# Fitting a minibinder to FliW

How can a small protein cover a surface that mixes greasy patches, exposed backbone and scattered charges? That is the problem posed by our target, the flagellar assembly factor FliW from Nautilia. Its nonpolar side chains need covering, while its polar groups need partners or access to water.

The target sequence is: MKFKVKKPIPGFENVEEVELSKVDDTIAVLKDGEGRVLFSLINPFALREYSFDVPSDVKALLNINENSKIEVYNNIVMKEPVTESIVNFKAPFLFNLDNQTCAQVILENETFEKMGEFLN

Our starting binder, 66 residues long, is: MRISRKPESESGGRILSKEESERLVKALYIAADLMVESYRKVGEPNFTYKDALKLWEKNGGYPFLQ

Computed backbone of the complex, before any changes:
Amino acid sequence: MKFKVKKPIPGFENVEEVELSKVDDTIAVLKDGEGRVLFSLINPFALREYSFDVPSDVKALLNINENSKIEVYNNIVMKEPVTESIVNFKAPFLFNLDNQTCAQVILENETFEKMGEFLN
Amino acid sequence: MRISRKPESESGGRILSKEESERLVKALYIAADLMVESYRKVGEPNFTYKDALKLWEKNGGYPFLQ
């Protein structure tokens, strides 16, 4: 599914449209308009409880209200071994399915966590 | 507006089951293969898994934290 980027993504400020391509219910990739994978993404709710306030600028940019269908994905810094991979809980991506808009937000009270903390 | 959801895992906690962990690891390597394929397809035929690891590190949100 393609989304319009409503807030510049740091490091990819020229990317105005992205495609969210799901691998399964947990893992996805985010592609640019040429089909290059920009990020590996994870559904954070597959890993732990996760909550945050949507910043007011992003709420306005994406036209979010209580009835909006929002998907949340966080990027992963993949490493070897995979247990050393880093999940970025500080900067979730929000995807508004109702209007095909998205933005990445920065959270003050979140952190980076190792993938190995969740694996068995 | 606040977004808040409980864990979707079978354990309901921070440690996934063995089966959930194996599926997650497999899916992560599929995502790595997709990145390698995506760069080879757009004109970088020698792009490798090592190159993908470097791009993930560069693009994994670290620019926001500097």

The binder has a short strand, a loop and two helices. Each trial makes replacements in the template, the best design so far. Every structure and outcome here is computed, with each effect inferred from a predicted interface rather than measured.

## Trial 1: A31L and L53F

With A31L and L53F, the binder is predicted to bind more weakly. A31, in the first helix, only grazes target I27, V29 and S40. Leucine presses against I27 and S40, while neighbouring binder residues lose nonpolar contacts. In the second helix, F53 keeps leucine's partners. Crowding at position 31 is plausible, but either replacement could be responsible.

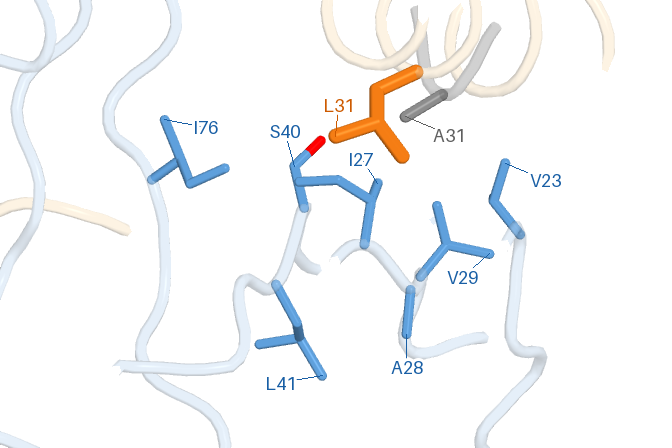
A31L near target I27, V29 and S40, with the old side chain gray, the new one orange and target residues blue. Only one of the repeated predictions is pictured each time, with dashes for its possible hydrogen bonds; a bond that most other predictions lack is treated as absent in the text.

## Trial 2: A31K

A31K alone gives much weaker predicted binding. Lysine reaches target I27 and V29 and hydrogen-bonds to S40, but binder L34 again loses target V29. Both larger residues may be short of room here, and lysine probably also pays for bringing charge among nonpolar groups.

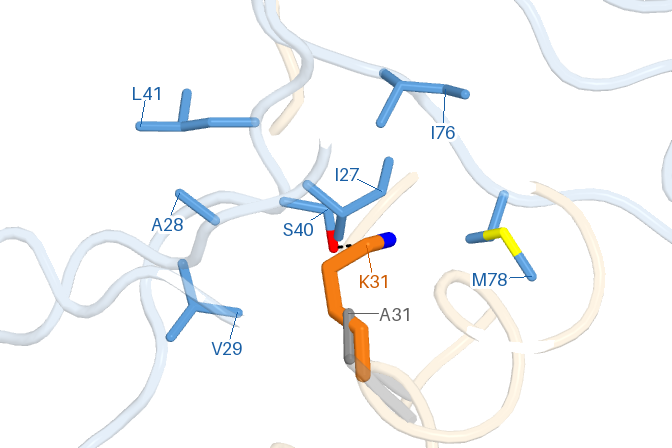
A31K beside target I27, V29 and S40.

## Trial 3: M1D

M1D leaves predicted binding about the same. At the binder's tip, aspartate gives up methionine's contacts with target I64 and N65 and forms a salt bridge with K59. The backbone hydrogen bond to target V54 survives, and may matter more than the side chain.

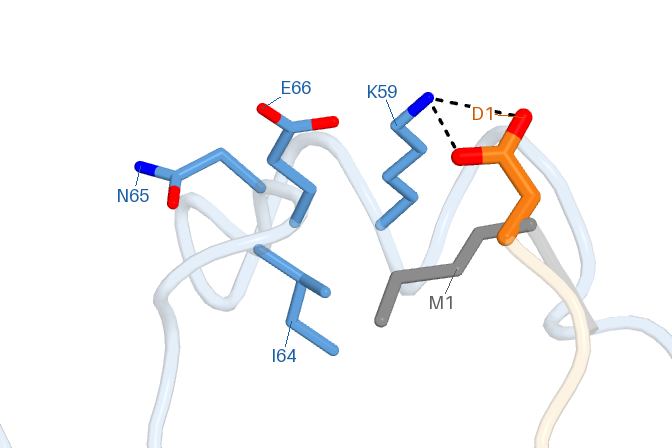
M1D near target K59, I64 and N65.

## Trial 4: S9A

S9A makes no real difference to predicted binding. This loop serine only brushes target F45 and A46, and alanine has no lasting partner. Binder E8 also loses its hydrogen bonds to target N43 and F45, which suggests they are dispensable.

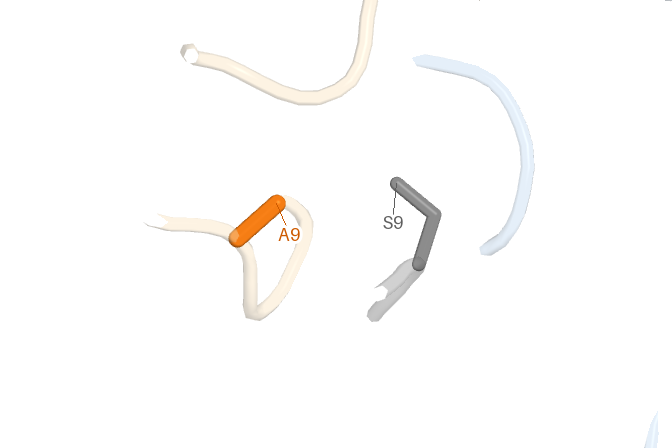
S9A, with the old binder laid onto the new pose and no target residue close enough to draw.

## Trial 5: M1N and N59I

Together, M1N and N59I are predicted to bind about as tightly as the template. N1 keeps the bond to target V54 and adds one to the backbone of N65. In the second helix, isoleucine meets target F12 just as asparagine does, so the greasier side chain finds no new partner.

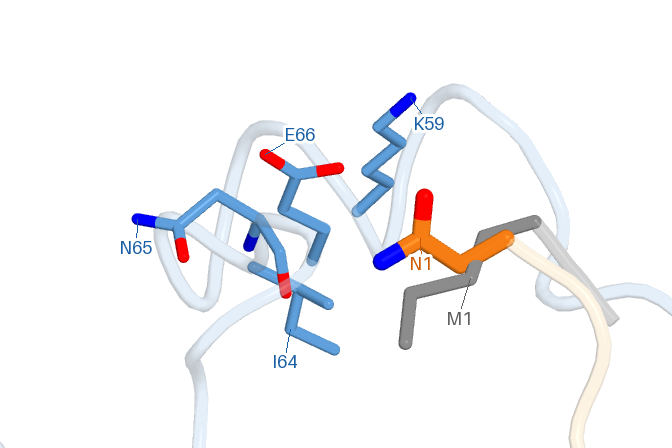
M1N near target K59, I64 and N65.

## Trial 6: I30V

I30V leaves the prediction essentially unchanged. Valine, one carbon smaller, still rests against target V23 from the first helix, so that carbon seems unnecessary.

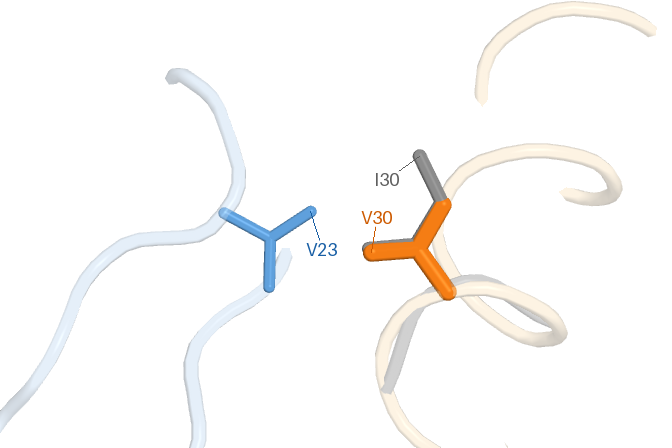
I30V beside target V23.

## Trial 7: Y29F

Predicted binding holds steady with Y29F. Without its hydroxyl, this first-helix ring keeps target M78 but loses V82. The ring alone appears sufficient.

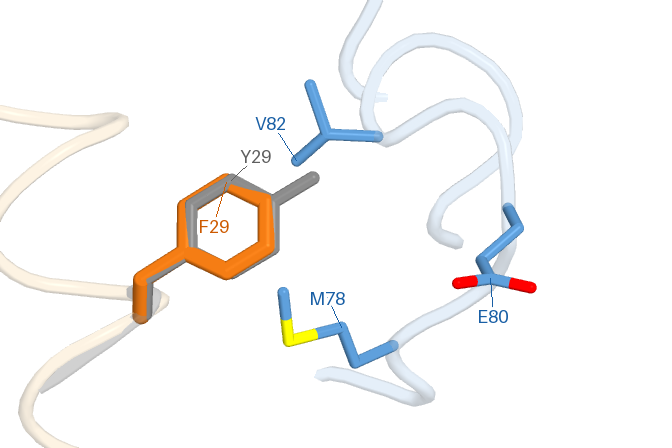
Y29F near target M78, E80 and V82.

## Trial 8: L53S and F64Y

The pair L53S and F64Y is predicted to bind much like the template. Serine surrenders most of leucine's contact with the target loop from M78 to E80. Near the binder's end, tyrosine reaches target F112, where phenylalanine has no consistent partner. The changes may offset each other, or both may matter little.

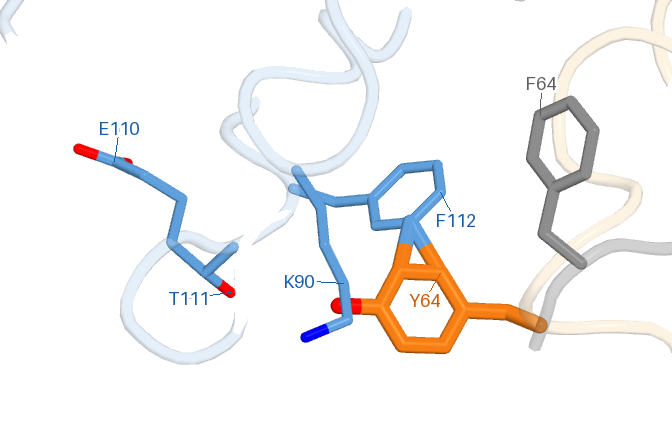
F64Y near target K90 and F112, with the old binder laid onto the new pose.

## Trial 9: I3M and I15L

I3M with I15L barely moves predicted binding. In the strand, methionine keeps the backbone bond to target F52 and nonpolar contact with F52 and V54, exchanging V72 for I70. In the loop, leucine moves from target N120 to F118. Both preserve hydrophobic character, which may explain the tolerance.

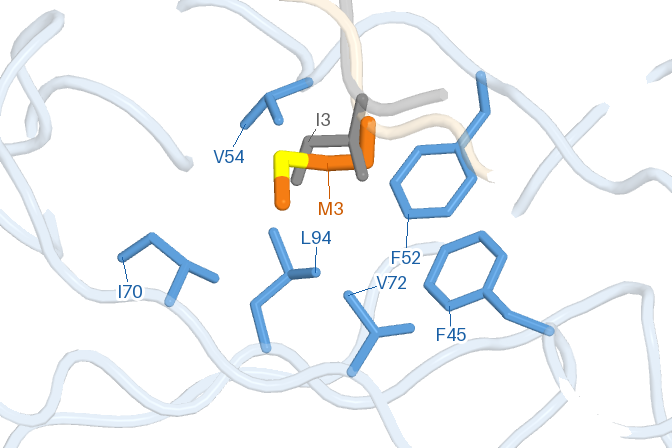
I3M among target F52, V54, I70 and V72.

## Trial 10: P7K and M35F

With P7K and M35F, the design is predicted to bind more tightly. In the loop, proline lies against target R48 and E49, whereas lysine lies against L47 and R48, without a salt bridge. In the first helix, phenylalanine takes over methionine's contact with target V37, which binder S38 now also leans on.

Removing proline may free the loop, and a broad ring may cover valine better, but we cannot separate the two. Both replacements enter the template.

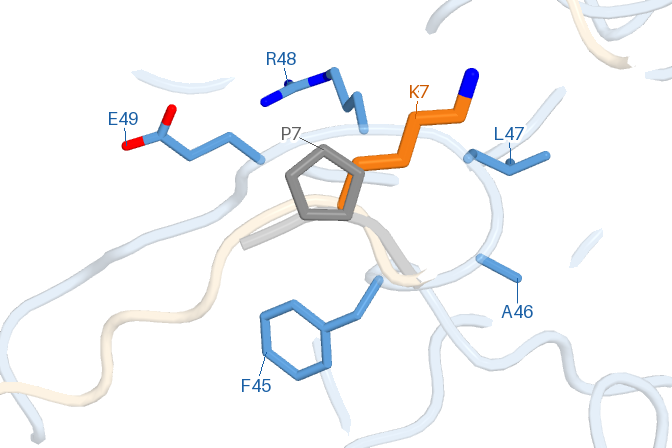
P7K beside target L47, R48 and E49.

## Trial 11: A27I and F35I

Combining A27I and F35I, we get a design predicted to bind more weakly. In the first helix, the new isoleucine at 27 extends beyond target I27 to V23 and D24, while binder I30 loses V23. I35 still meets target V37. Crowding, loss of the ring, or isoleucine's poorer fit to a helix could each contribute. We keep A27 and F35.

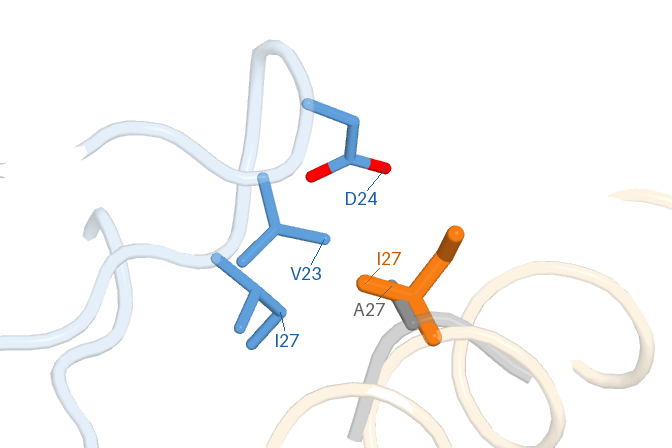
A27I near target V23, D24 and I27.

## Trial 12: M1L and Y49R

M1L plus Y49R brings no appreciable change in predicted binding. Leucine retains the backbone bond to target V54. In the second helix, arginine swaps tyrosine's hydrogen bond and packing with target E80 for a salt bridge, perhaps an even trade once competing water is considered.

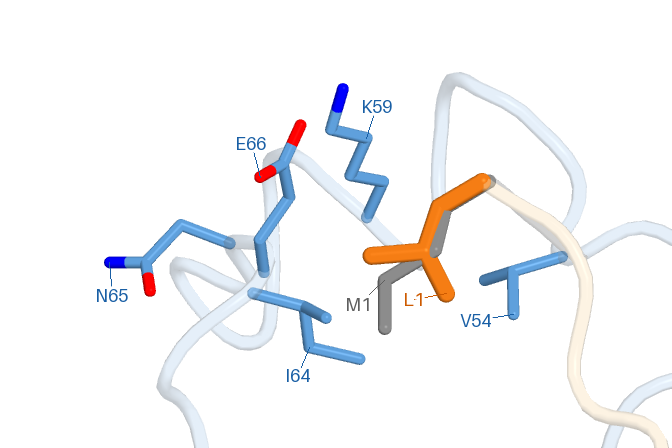
M1L near target V54, I64 and N65.

## Trial 13: R2I and Y62M

Predicted binding stays level with R2I and Y62M. The strand loses arginine's salt bridge to target D53 and hydrogen bond to S51, though binder S4 now bonds to S51. In the second helix, methionine loses tyrosine's contact with target F39. Neither original side chain seems essential.

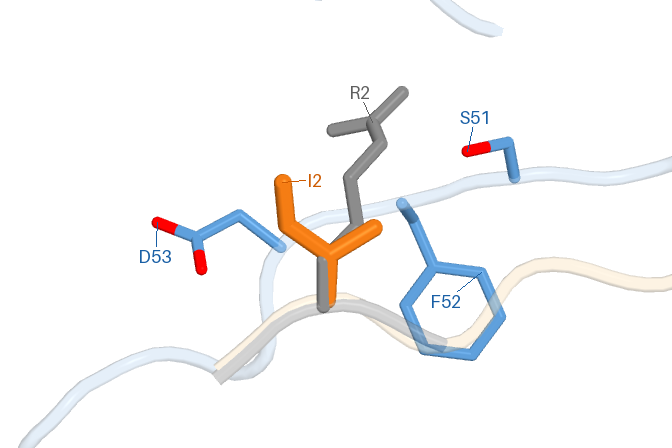
R2I beside target S51, F52 and D53.

## Trial 14: R5H and R14T

R5H and R14T together are predicted to bind about equally well. In the strand, histidine keeps contact with target F45 and the backbone bond to Y50, losing arginine's bond to the I70 backbone. Loop position 14 only skims the target with either residue, so probably has little to lose.

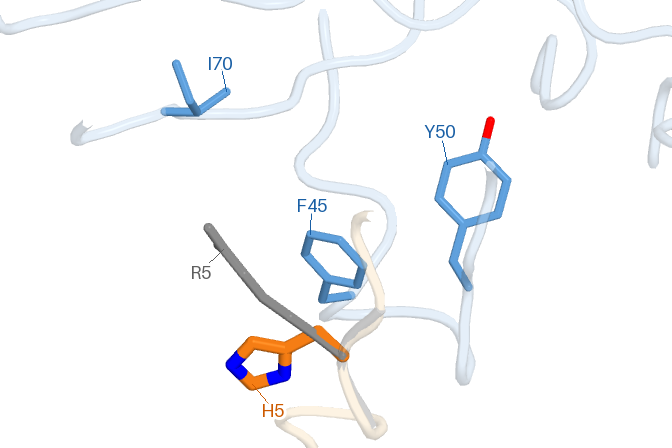
R5H near target F45, Y50 and I70.

## Trial 15: R40K

R40K has no notable effect on predicted binding. This first-helix position keeps its positive charge, and neither side chain engages the target consistently.

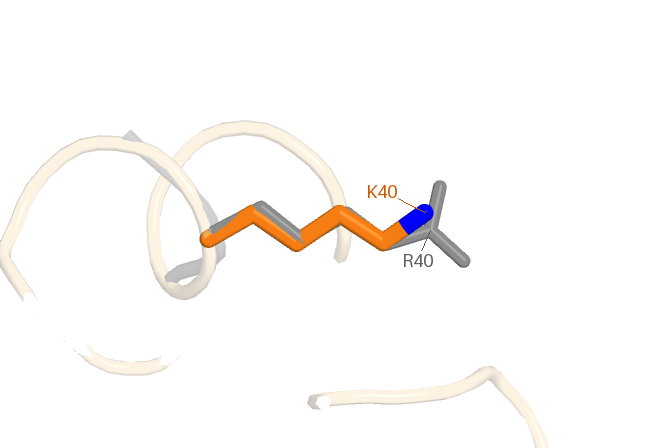
R40K, with no target residue close enough to draw.

## Trial 16: R5K

For R5K, predicted binding again matches the template. Like histidine, lysine retains target F45 and Y50 without the bond to I70, reinforcing the idea that this bond is optional.

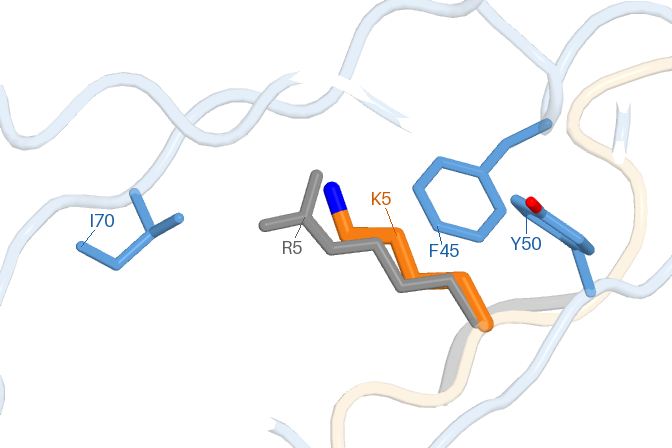
R5K near target F45, Y50 and I70.

## Trial 17: G61L

G61L is predicted to bind more tightly. Glycine, in the second helix, has no stable target contact, whereas leucine reaches target I86 and F112. Nearby, binder N59 regains target F12, G60 regains its backbone bond to target N75, and E57 forms a salt bridge with target K79. Some hydrogen bonds to target E80 disappear.

Leucine likely covers an unused nonpolar patch and may also steady the helix. Made alone, this replacement earns the credit and joins the template.

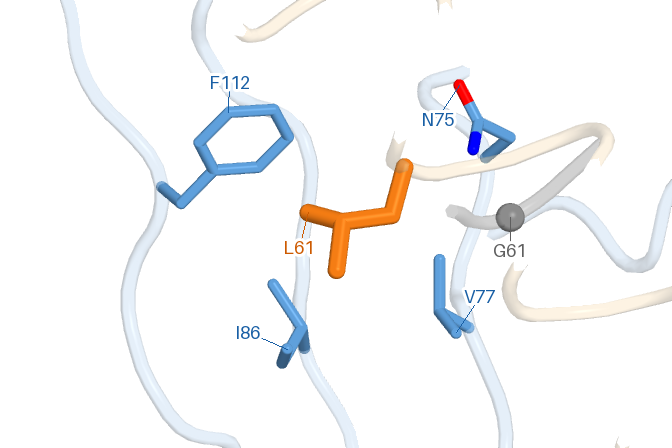
G61L near target N75, V77, I86 and F112.

## The resulting design

The best design carries P7K, M35F and G61L. It is predicted to bind much more tightly than the starting binder, with a confidently modelled interface.

Its sequence is: MRISRKKESESGGRILSKEESERLVKALYIAADLFVESYRKVGEPNFTYKDALKLWEKNGLYPFLQ

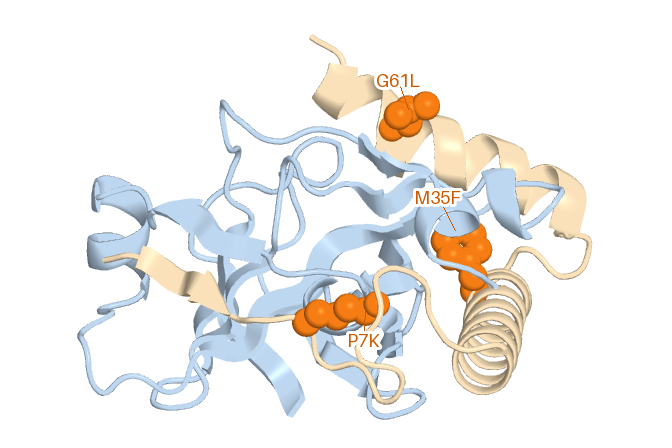
The whole final complex, with the target pale blue, the binder pale orange and side chains that differ from the start as orange spheres.

## What FliW wants from a binder

The predictions favor a strand whose backbone pairs with target Y50, F52 and V54, with a hydrophobic side chain at binder position 3. Positions 1, 2 and 5 accept varied side chains.

In the modelled first helix, nonpolar L24, V25, L28 and Y29 cover target I27, I42, M78 and V82, while F35 covers target V37. The predictions favor that ring together with lysine at loop position 7. In the second helix they favor leucine at 61, facing target I86 and F112, with binder F64 and L65 also gathering around F112.

They favor keeping binder position 31 small and uncharged and, less certainly, alanine at 27. Avoid adding bulk where the helix already lies close to the target, and do not count on new salt bridges at positions 1 or 49. The clearest predicted gain comes from giving an uncovered hydrophobic patch a hydrophobic partner.